The target was a bacteriocin-protection protein of the YdeI/OmpD-associated family from the Bacteroidota/Chlorobiota group, or possibly one domain of it: MPVSELKTFFATDRKAWRKWLEKNHANSPGVWLIYYKKTSGKKRLEYNDAVEEALCFGWIDSTIRPIDDERYMQRFSQRKSKSGWSALNKRRIEKMIEQNLMTKSGLEKIEDAKKSGAWAGLDQIEALKLPEDFEKALSRNKRASVNFENFPQFAKKQFLYHINSAKRPETRKQRIRLLIKMAALNKKPTM

The starting binder was a nanobody, numbered sequentially rather than by an antibody scheme: EVQLVESGGGTVQPGGSLRLSCEVSGTSFIIQWMGWDRQAPGKQRELVATITSNGFIEYADSVKGRFAISRDKDKNTVYLEMNNLKPEDTAVYYCDVNVRRRGSTDLLRSWGQGTQVTVSS

Backbone model:
């Protein structure tokens, strides 16, 4: 229901989207940004460019929905304090800093995330650094260790995200046990 | 290692005008944004206005239409033109800047020592 109440905005270039953000980023609850698909052949705003501009103002993309054969829309809204910071978005932010396009509002979201620890929170998963408890559990099961080492990076990251998302220590232990059993059976998430 | 030199404060009657300036100096820095904060007695420091290096400007709602921020890129100086001043604008005004070294994305935020603005009848 709240998502269906957001306004739409159709932007065919990066400048139009940035102008919308300049006017609306502080007071809007969010927007459905309308894109032409690449296959439409029409002049269009590129997805990466849209995300880069949103990050400049402390906004983030989420849900994508189709509209018709030539268009789709994507929800953009202010970044919430709990949101993780992907390696890709960190590289986008570095680019925007180097190009002097970040605003104070965007930089404040980053500073808040650094103070809270949210900025670093996904770094170890993106680097495939195993948490100590998982590493120890894995070392106790030779089959699981061998199989996990041979998993593609995507599958290894899915294991680590599943462990990291557990809030309670008991839930975390249960997930580690399940994941060790799955690895021992050479079972992994597929793309 | 940037240095900030603020000037232009003072005492003025309600409805009057003042112009603050802040010159940023140092070696090998690139400005991300510049601006002004203020702190009235017994209150928290609050944002007044900012301007980014590419010219995007934001104001606090309480000063919109009365204050104008601008910059001189050649002198690395930011100005705040304050018009139609009210007693509630009485505060210490701080130059507030965010910089980085050329070739780095590590950011440093710096504040000046502040300049007093007093609006009294």
């Amino acid at each position: 229901m709240p998502v269906s109440e957001l306004k739409t905005f159709f932007a065919t270039d990066r400048k139009a989207w940035r102008k919308w953000l300049e006017k609306n980023h502080a007071n809007s609850p969010g927007v459905w940004l309308i894109y032409y698909k690449k296959t439409s052949g029409k002049k269009r705003l590129e997805y990466n460019d849209a995300v880069e501009e949103a990050l400049c103002f402390g906004w983030i993309d989420s849900t994508i929905r189709p509209i018709d054969d030539e268009r789709y829309m994507q929800r953009f809204s202010q970044r919430k304090s709990k949101s993780g910071w992907s390696a890709l978005n960190k590289r986008r932010i570095e680019k925007m800093i180097e190009q002097n396009l970040m605003t104070k509002s965007g930089l404040e979201k980053i500073e808040d995330a650094k103070k809270s620890g949210a900025w670093a929170g996904l770094d170890q998963i993106e680097a495939l650094k195993l948490p100590e408890d998982f590493e120890k559990a894995l070392s106790r099961n030779k089959r699981a260790s061998v199989n996990f080492e041979n998993f593609p990076q995507f599958a290894k990251k899915q294991f680590l995200y599943h462990i990291n998302s557990a809030k309670r220590p008991e839930t975390r232990k249960q997930r580690i046990r399940l994941l060790i059993k799955m690895a021992a059976l050479n079972k992994k998430p597929t793309m | 290692e940037v240095q900030l030199v603020e000037s232009g404060g003072g005492t003025v009657q309600p409805g009057g005008s003042l112009r603050l300036s802040c010159e940023v100096s140092g070696t090998s820095f690139i400005i991300q944004w510049m601006g002004w904060d203020r702190q009235a007695p017994g209150k928290q420091r609050e944002l007044v206005a900012t301007i980014t290096s590419n010219g995007f400007i934001e104001y606090a709602d309480s000063v919109k239409g009365r204050f104008a921020i601008s910059r001189d890129k050649d002198k690395n100086t930011v100005y705040l033109e304050m018009n139609n001043l009210k007693p509630e604008d009485t505060a210490v005004y701080y130059c507030d800047v965010n910089v980085r070294r050329r070739g780095s994305t590590d950011l440093l935020r710096s504040w000046g020592q502040g300049t007093q603005v007093t609006v009294s009848s």

The site centered on target residues 94 to 107, two helical stretches and their connecting loop, with nearby Glu22, His25 and Phe57. The binder's CDR3 lay along target Glu94, Ile97, Glu98 and Leu107, while CDR2 covered Glu22, His25, Phe57 and Thr103. Binder Gln32 hydrogen-bonded to target Asn100, and binder Trp33, Leu47 and Thr50 surrounded target Lys104. All structures and binding outcomes were computed, not measured. Each variant was compared with the parent sequence, the best design up to that point.

The mutation p.Arg100Tyr replaced a CDR3 arginine that rested on target Ile97 and hydrogen-bonded to target Asn100 and the Glu98 backbone. Carrying it, the binder was predicted to be severely impaired in binding. No reliable pose emerged. A rigid phenol probably could not replace the reach and multiple hydrogen-bond donors of arginine.

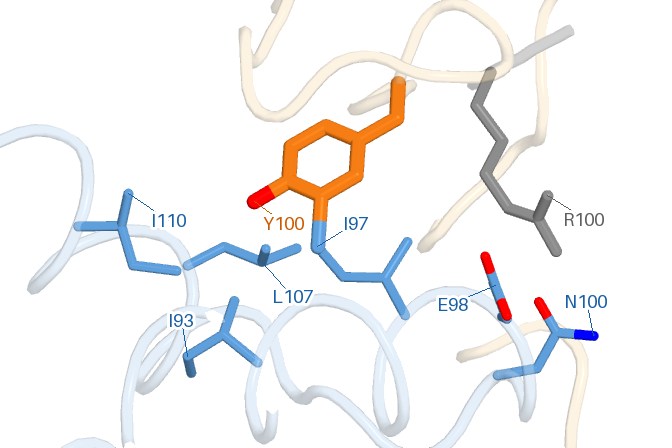
The p.Arg100Tyr site near target Ile97, Glu98 and Asn100, with the old side chain gray, the new one orange and target residues blue. The close-ups each come from a single predicted structure, whose polar contacts are dashed; only those that persist from model to model count as bonds in the text.

In p.Asp96Arg, the charge was reversed on a CDR3 residue that only grazed target Lys104. Honestly, this mutant looked like a large step backward in the prediction. It could not be placed with confidence, plausibly because a long cation beside the lysine was repelled.

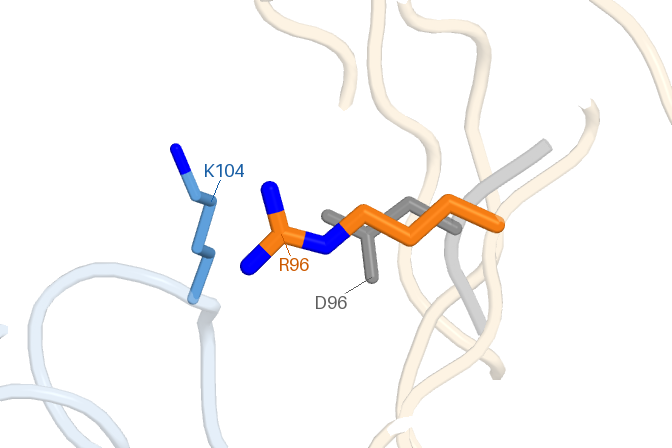
The p.Asp96Arg site beside target Lys104.

The mutation p.Leu107Val shortened a CDR3 side chain lying against target Ile97 and Leu107. Its predicted affinity class was improved. Valine kept both contacts, while binder Gln32 reached target Leu107 and two salt bridges formed, binder Asp37 to target Lys104 and binder Arg109 to target Glu108. The smaller hydrophobe may have let the surfaces settle closer. This variant became the parent sequence.

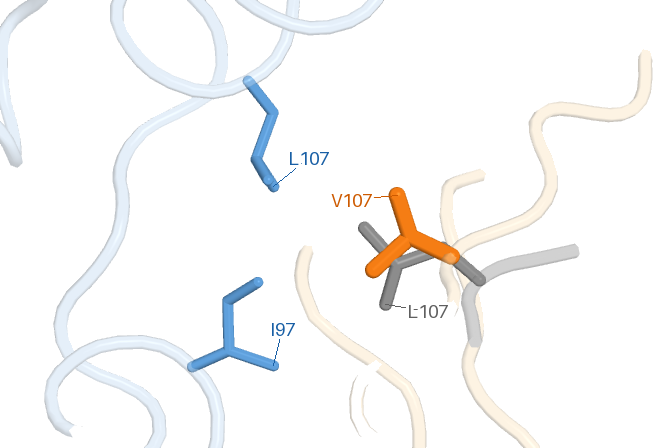
The p.Leu107Val site with target Ile97 and Leu107.

Next, p.Thr105Tyr enlarged a CDR3 residue sitting on target Glu94, Ile97 and Glu98. The result was modelled as a looser binder than the parent sequence. Tyrosine touched the same residues and binder Ser53 now leaned on target Asn100, but binder Gln32 and Arg100 lost their hydrogen bonds to that asparagine, and Arg100 also lost its bond to the target Glu98 backbone. The ring seemed to disturb the neighboring polar network.

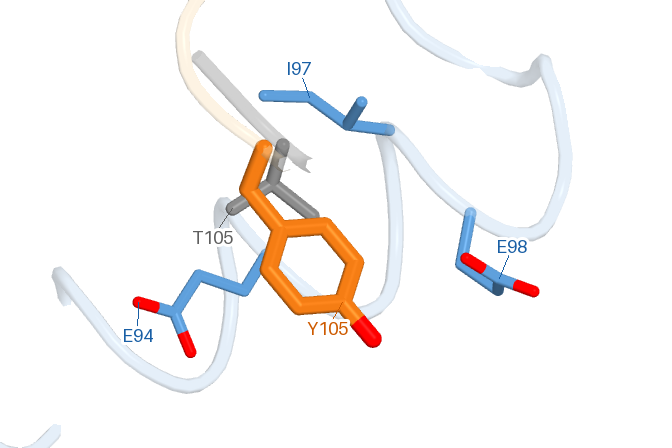
The p.Thr105Tyr site against target Glu94, Ile97 and Glu98.

The mutation p.Asn54Ala removed a CDR2 amide that brushed target Arg18, Asn100 and Leu101. Given this change, binding was expected to be greatly diminished. No dependable pose was found, and such faint original contacts did not explain the loss.

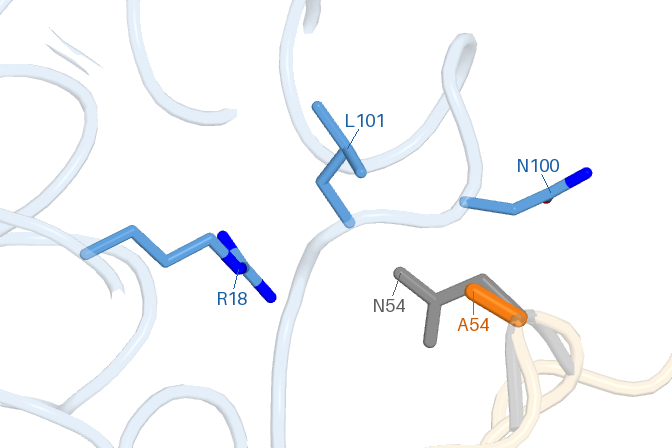
The p.Asn54Ala variant laid onto the earlier design's pose, near target Arg18, Asn100 and Leu101.

In p.Thr52Leu, a CDR2 threonine resting on target Thr103 became larger and nonpolar. The binder carrying it was impaired in predicted binding. Leucine kept that contact and added target Leu101. Binder Gln32, however, traded its hydrogen bond to target Asn100 for one to the Ile97 backbone and left target Leu107. The added bulk may have shifted the fit at a cost greater than its gain.

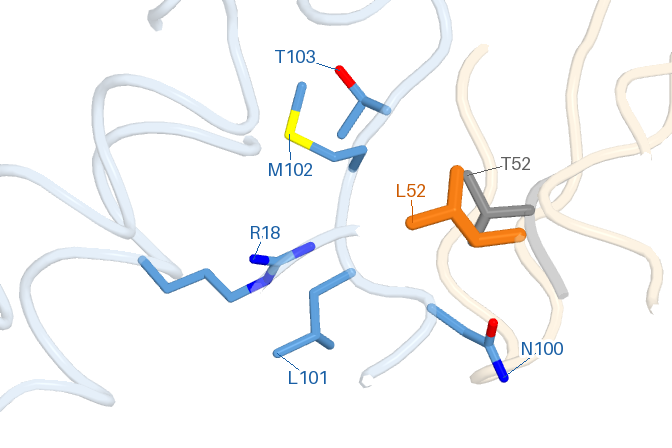
The p.Thr52Leu site with target Asn100, Leu101, Met102 and Thr103.

The mutation p.Ser53Ala took the hydroxyl from a CDR2 residue just within reach of target Asn100. This mutant looked like a wash in the computation. Alanine sat more snugly against the asparagine, and the hydroxyl appeared dispensable. The parent sequence was kept.

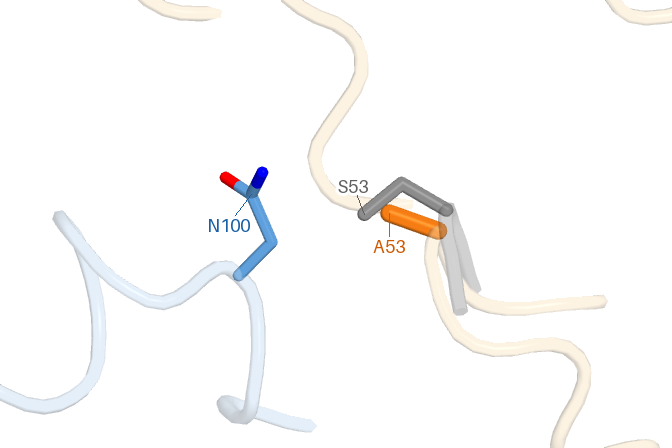
The p.Ser53Ala site beside target Asn100.

The pair p.Asn98Phe/p.Thr105Asn altered two CDR3 residues, the first marginally touching target Leu107 and the second lying on target Glu94, Ile97 and Glu98. Predicted affinity was badly compromised, and the binding mode was unresolved. Crowding by phenylalanine or loss of the threonine methyl could have been responsible, but neither mutation was tested alone.

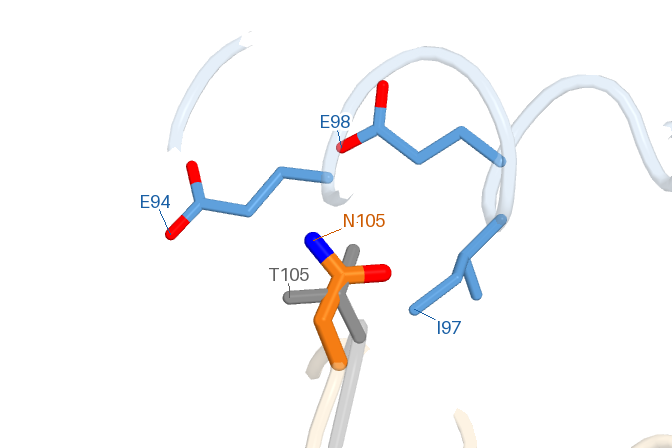
The p.Thr105Asn mutation of this pair, with target Glu94, Ile97 and Glu98.

The variant p.Ser53Ala/p.Asn54Ala combined two earlier CDR2 mutations, at residues that skimmed target Asn100 and, for binder Asn54, also target Arg18 and Leu101. It was predicted to bind more tightly than the parent sequence. Both alanines made only light contact, position 54 no longer reached target Arg18, and binder Gln32 slipped off target Leu107. These contacts did not explain the gain. Since one mutation alone had been neutral and the other very damaging, the benefit belonged to the pair, perhaps through the shape of the CDR2 turn. Both were carried forward.

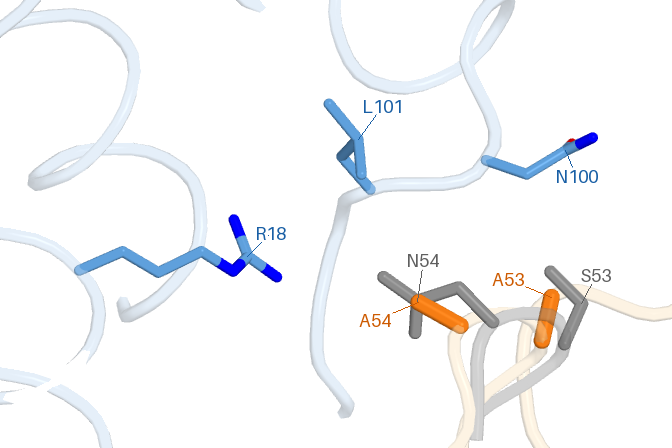
The p.Ser53Ala/p.Asn54Ala sites near target Arg18, Asn100 and Leu101.

In p.Trp33Tyr, a CDR1 indole lying against target Lys104 became a smaller ring. With this mutation, binding was expected to improve. Tyrosine held the lysine and also met target Leu107, while binder Asn98, Arg100 and Arg109 gained packing against target Leu107, Glu98 and Glu108, respectively. The slimmer aromatic probably gave CDR3 room to close in. This variant became the parent sequence.

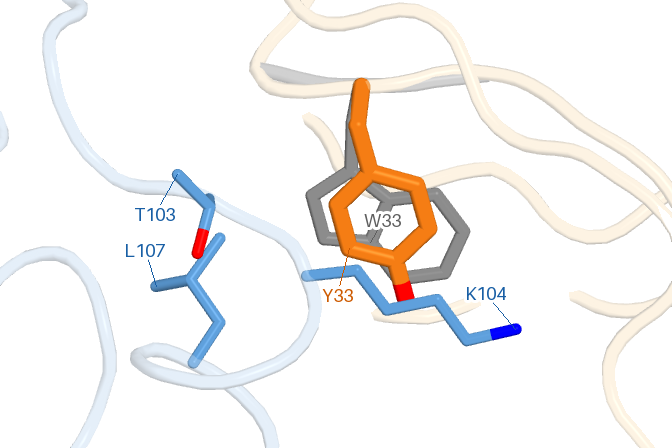
The p.Trp33Tyr site with target Thr103, Lys104 and Leu107.

The mutation p.Phe56Lys put a positive charge in place of the CDR2 ring that covered target Glu22, Phe57 and Thr103. Carrying it, the binder was much weaker in predicted binding. Lysine touched target Glu22 and formed a salt bridge with it, but lost Phe57 and Thr103. An exposed ion pair apparently could not repay the lost nonpolar packing.

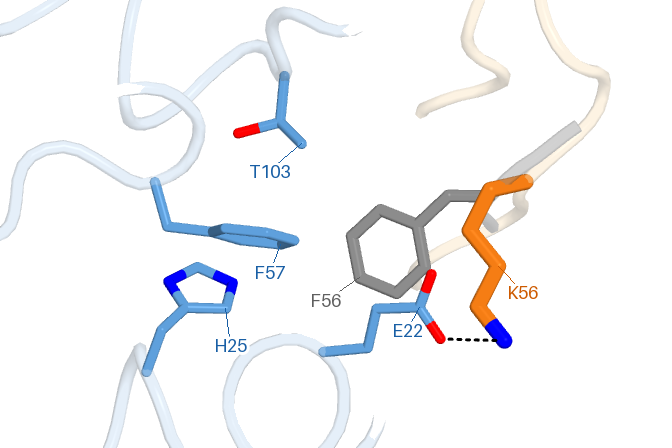
The p.Phe56Lys site with target Glu22, His25, Phe57 and Thr103.

The pair p.Phe56Met/p.Arg100Asn changed that same ring along with the CDR3 arginine, which by then lay on target Glu98 and hydrogen-bonded to target Asn100 and the Ile97 and Glu98 backbones. As modelled, this mutant looked like a major setback, with no credible pose. Methionine lacks a flat face and asparagine lacks arginine's reach, so either could have contributed.

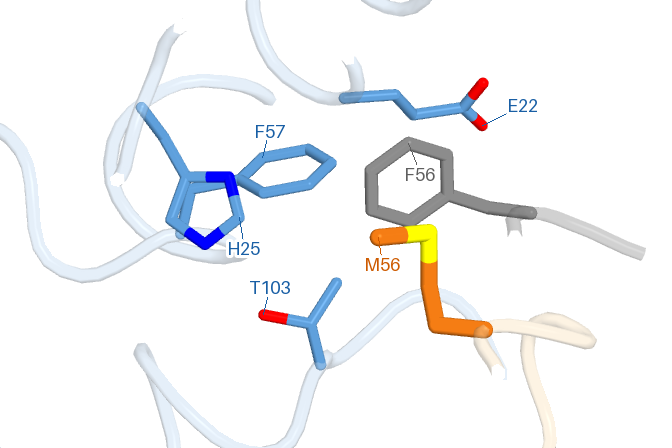
The p.Phe56Met mutation of this pair, with target Glu22, His25, Phe57 and Thr103.

In p.Phe56Ser/p.Asn98Leu, the ring over target Glu22, Phe57 and Thr103 was replaced together with the CDR3 asparagine now resting on target Leu107. The predicted affinity class was severely compromised. The binder's placement was uncertain. Serine probably left the aromatic patch uncovered, and the leucine's share could not be separated out.

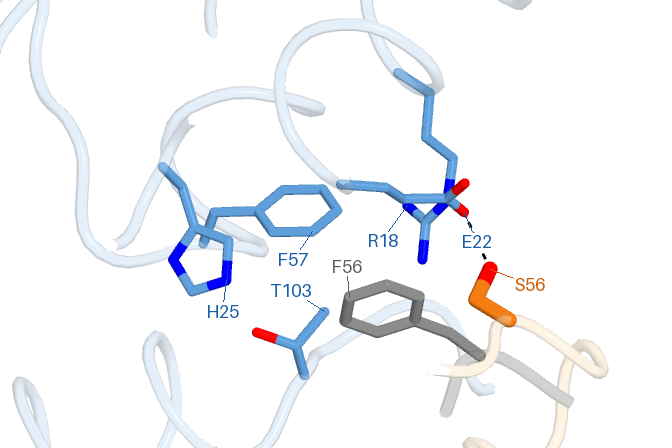
The p.Phe56Ser mutation of this pair, with target Glu22, Phe57, Thr103 and their neighbors.

The variant p.Thr50Asp/p.Asn98Leu changed a CDR2 threonine pressed against target Lys104 and, again, the asparagine on target Leu107. It was computed to be a far looser binder than the parent sequence and gave no trustworthy pose. Although aspartate could in principle pair with the lysine, burying another charge there may have been costly. The leucine was an equally possible cause.

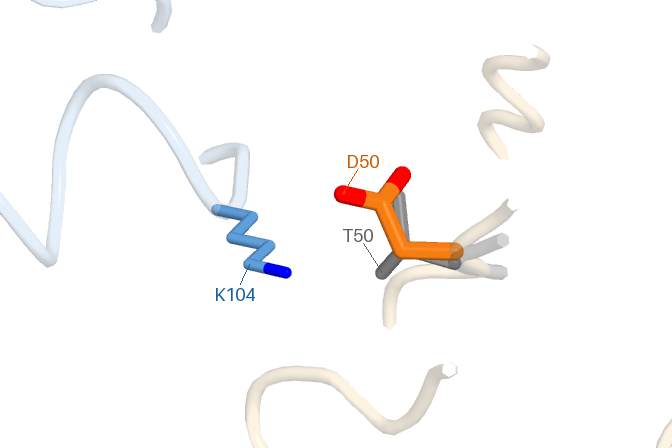
The p.Thr50Asp mutation of this pair, beside target Lys104.

The mutation p.Phe56Asp placed a short acid where the ring had met target Glu22, Phe57 and Thr103. Given this substitution, binding was expected to be sharply diminished. Aspartate formed a salt bridge with target Arg18 but sat against the like-charged Glu22 and lost Phe57 and Thr103. With both charges faring badly here, the missing ring was the likeliest common cause.

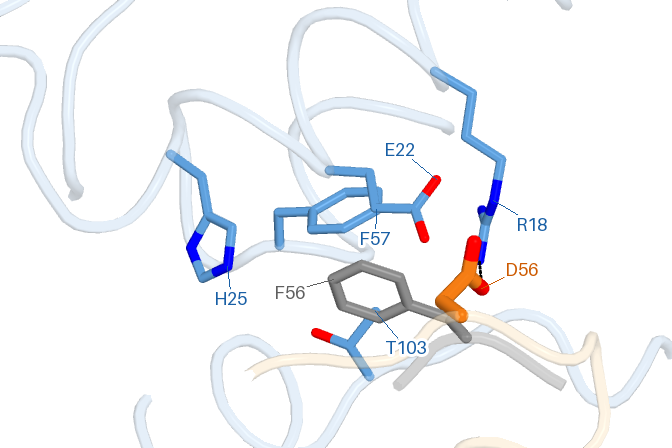
The p.Phe56Asp site with target Arg18, Glu22, Phe57 and Thr103.

In p.Asn98Asp, the CDR3 amide against target Leu107 became an acid of nearly the same shape. The binder carrying it was predicted to be heavily impaired, and no pose could be assigned confidently. The likely cost was stripping water from a charge beside a hydrophobic residue, though the amide may also have supported the loop.

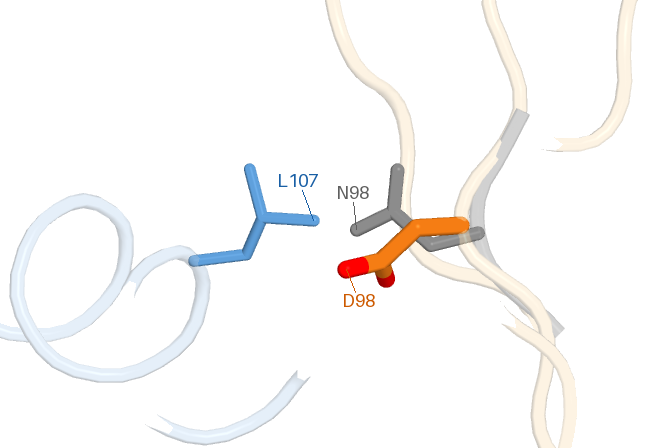
The p.Asn98Asp variant laid onto the earlier design's pose, beside target Leu107.

The best design overall carried p.Trp33Tyr/p.Ser53Ala/p.Asn54Ala/p.Leu107Val and was predicted to bind far better than the start, with a confidently modelled interface: EVQLVESGGGTVQPGGSLRLSCEVSGTSFIIQYMGWDRQAPGKQRELVATITAAGFIEYADSVKGRFAISRDKDKNTVYLEMNNLKPEDTAVYYCDVNVRRRGSTDVLRSWGQGTQVTVSS

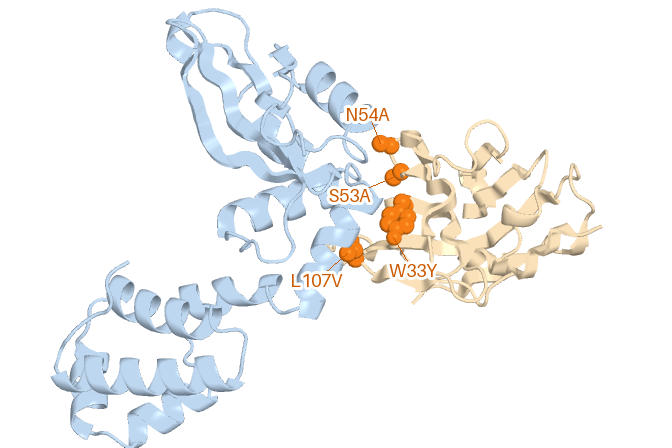
The final complex, with the target pale blue, the binder pale orange and side chains that differ from the start as orange spheres.

The predictions favored keeping two binder anchors: Phe56, an aromatic face over target Phe57, Thr103 and Glu22, and Arg100, a long hydrogen-bond donor to target Asn100 and the Ile97 and Glu98 backbones. Target Lys104 was best served by binder Tyr33, Leu47 and Thr50 packing around it, with Asp37 and Asp96 forming salt bridges. The hydrophobic patch of target Ile97 and Leu107 suited a compact valine at binder position 107, flanked by Thr105 and a neutral Asn98. The remaining polar contacts joined binder Gln32 to target Asn100, binder Glu58 to target His25, and binder Arg109 to target Glu108 and Glu111, although that arginine also lay near the like-charged target Lys104.

The predictions disfavored extra bulk at binder positions 52 and 105, either charge at 56, a positive charge at 96 and an acid at 98. Alanine at 54 was favored only alongside alanine at 53. Every predicted gain came from smaller side chains that left the two anchors intact.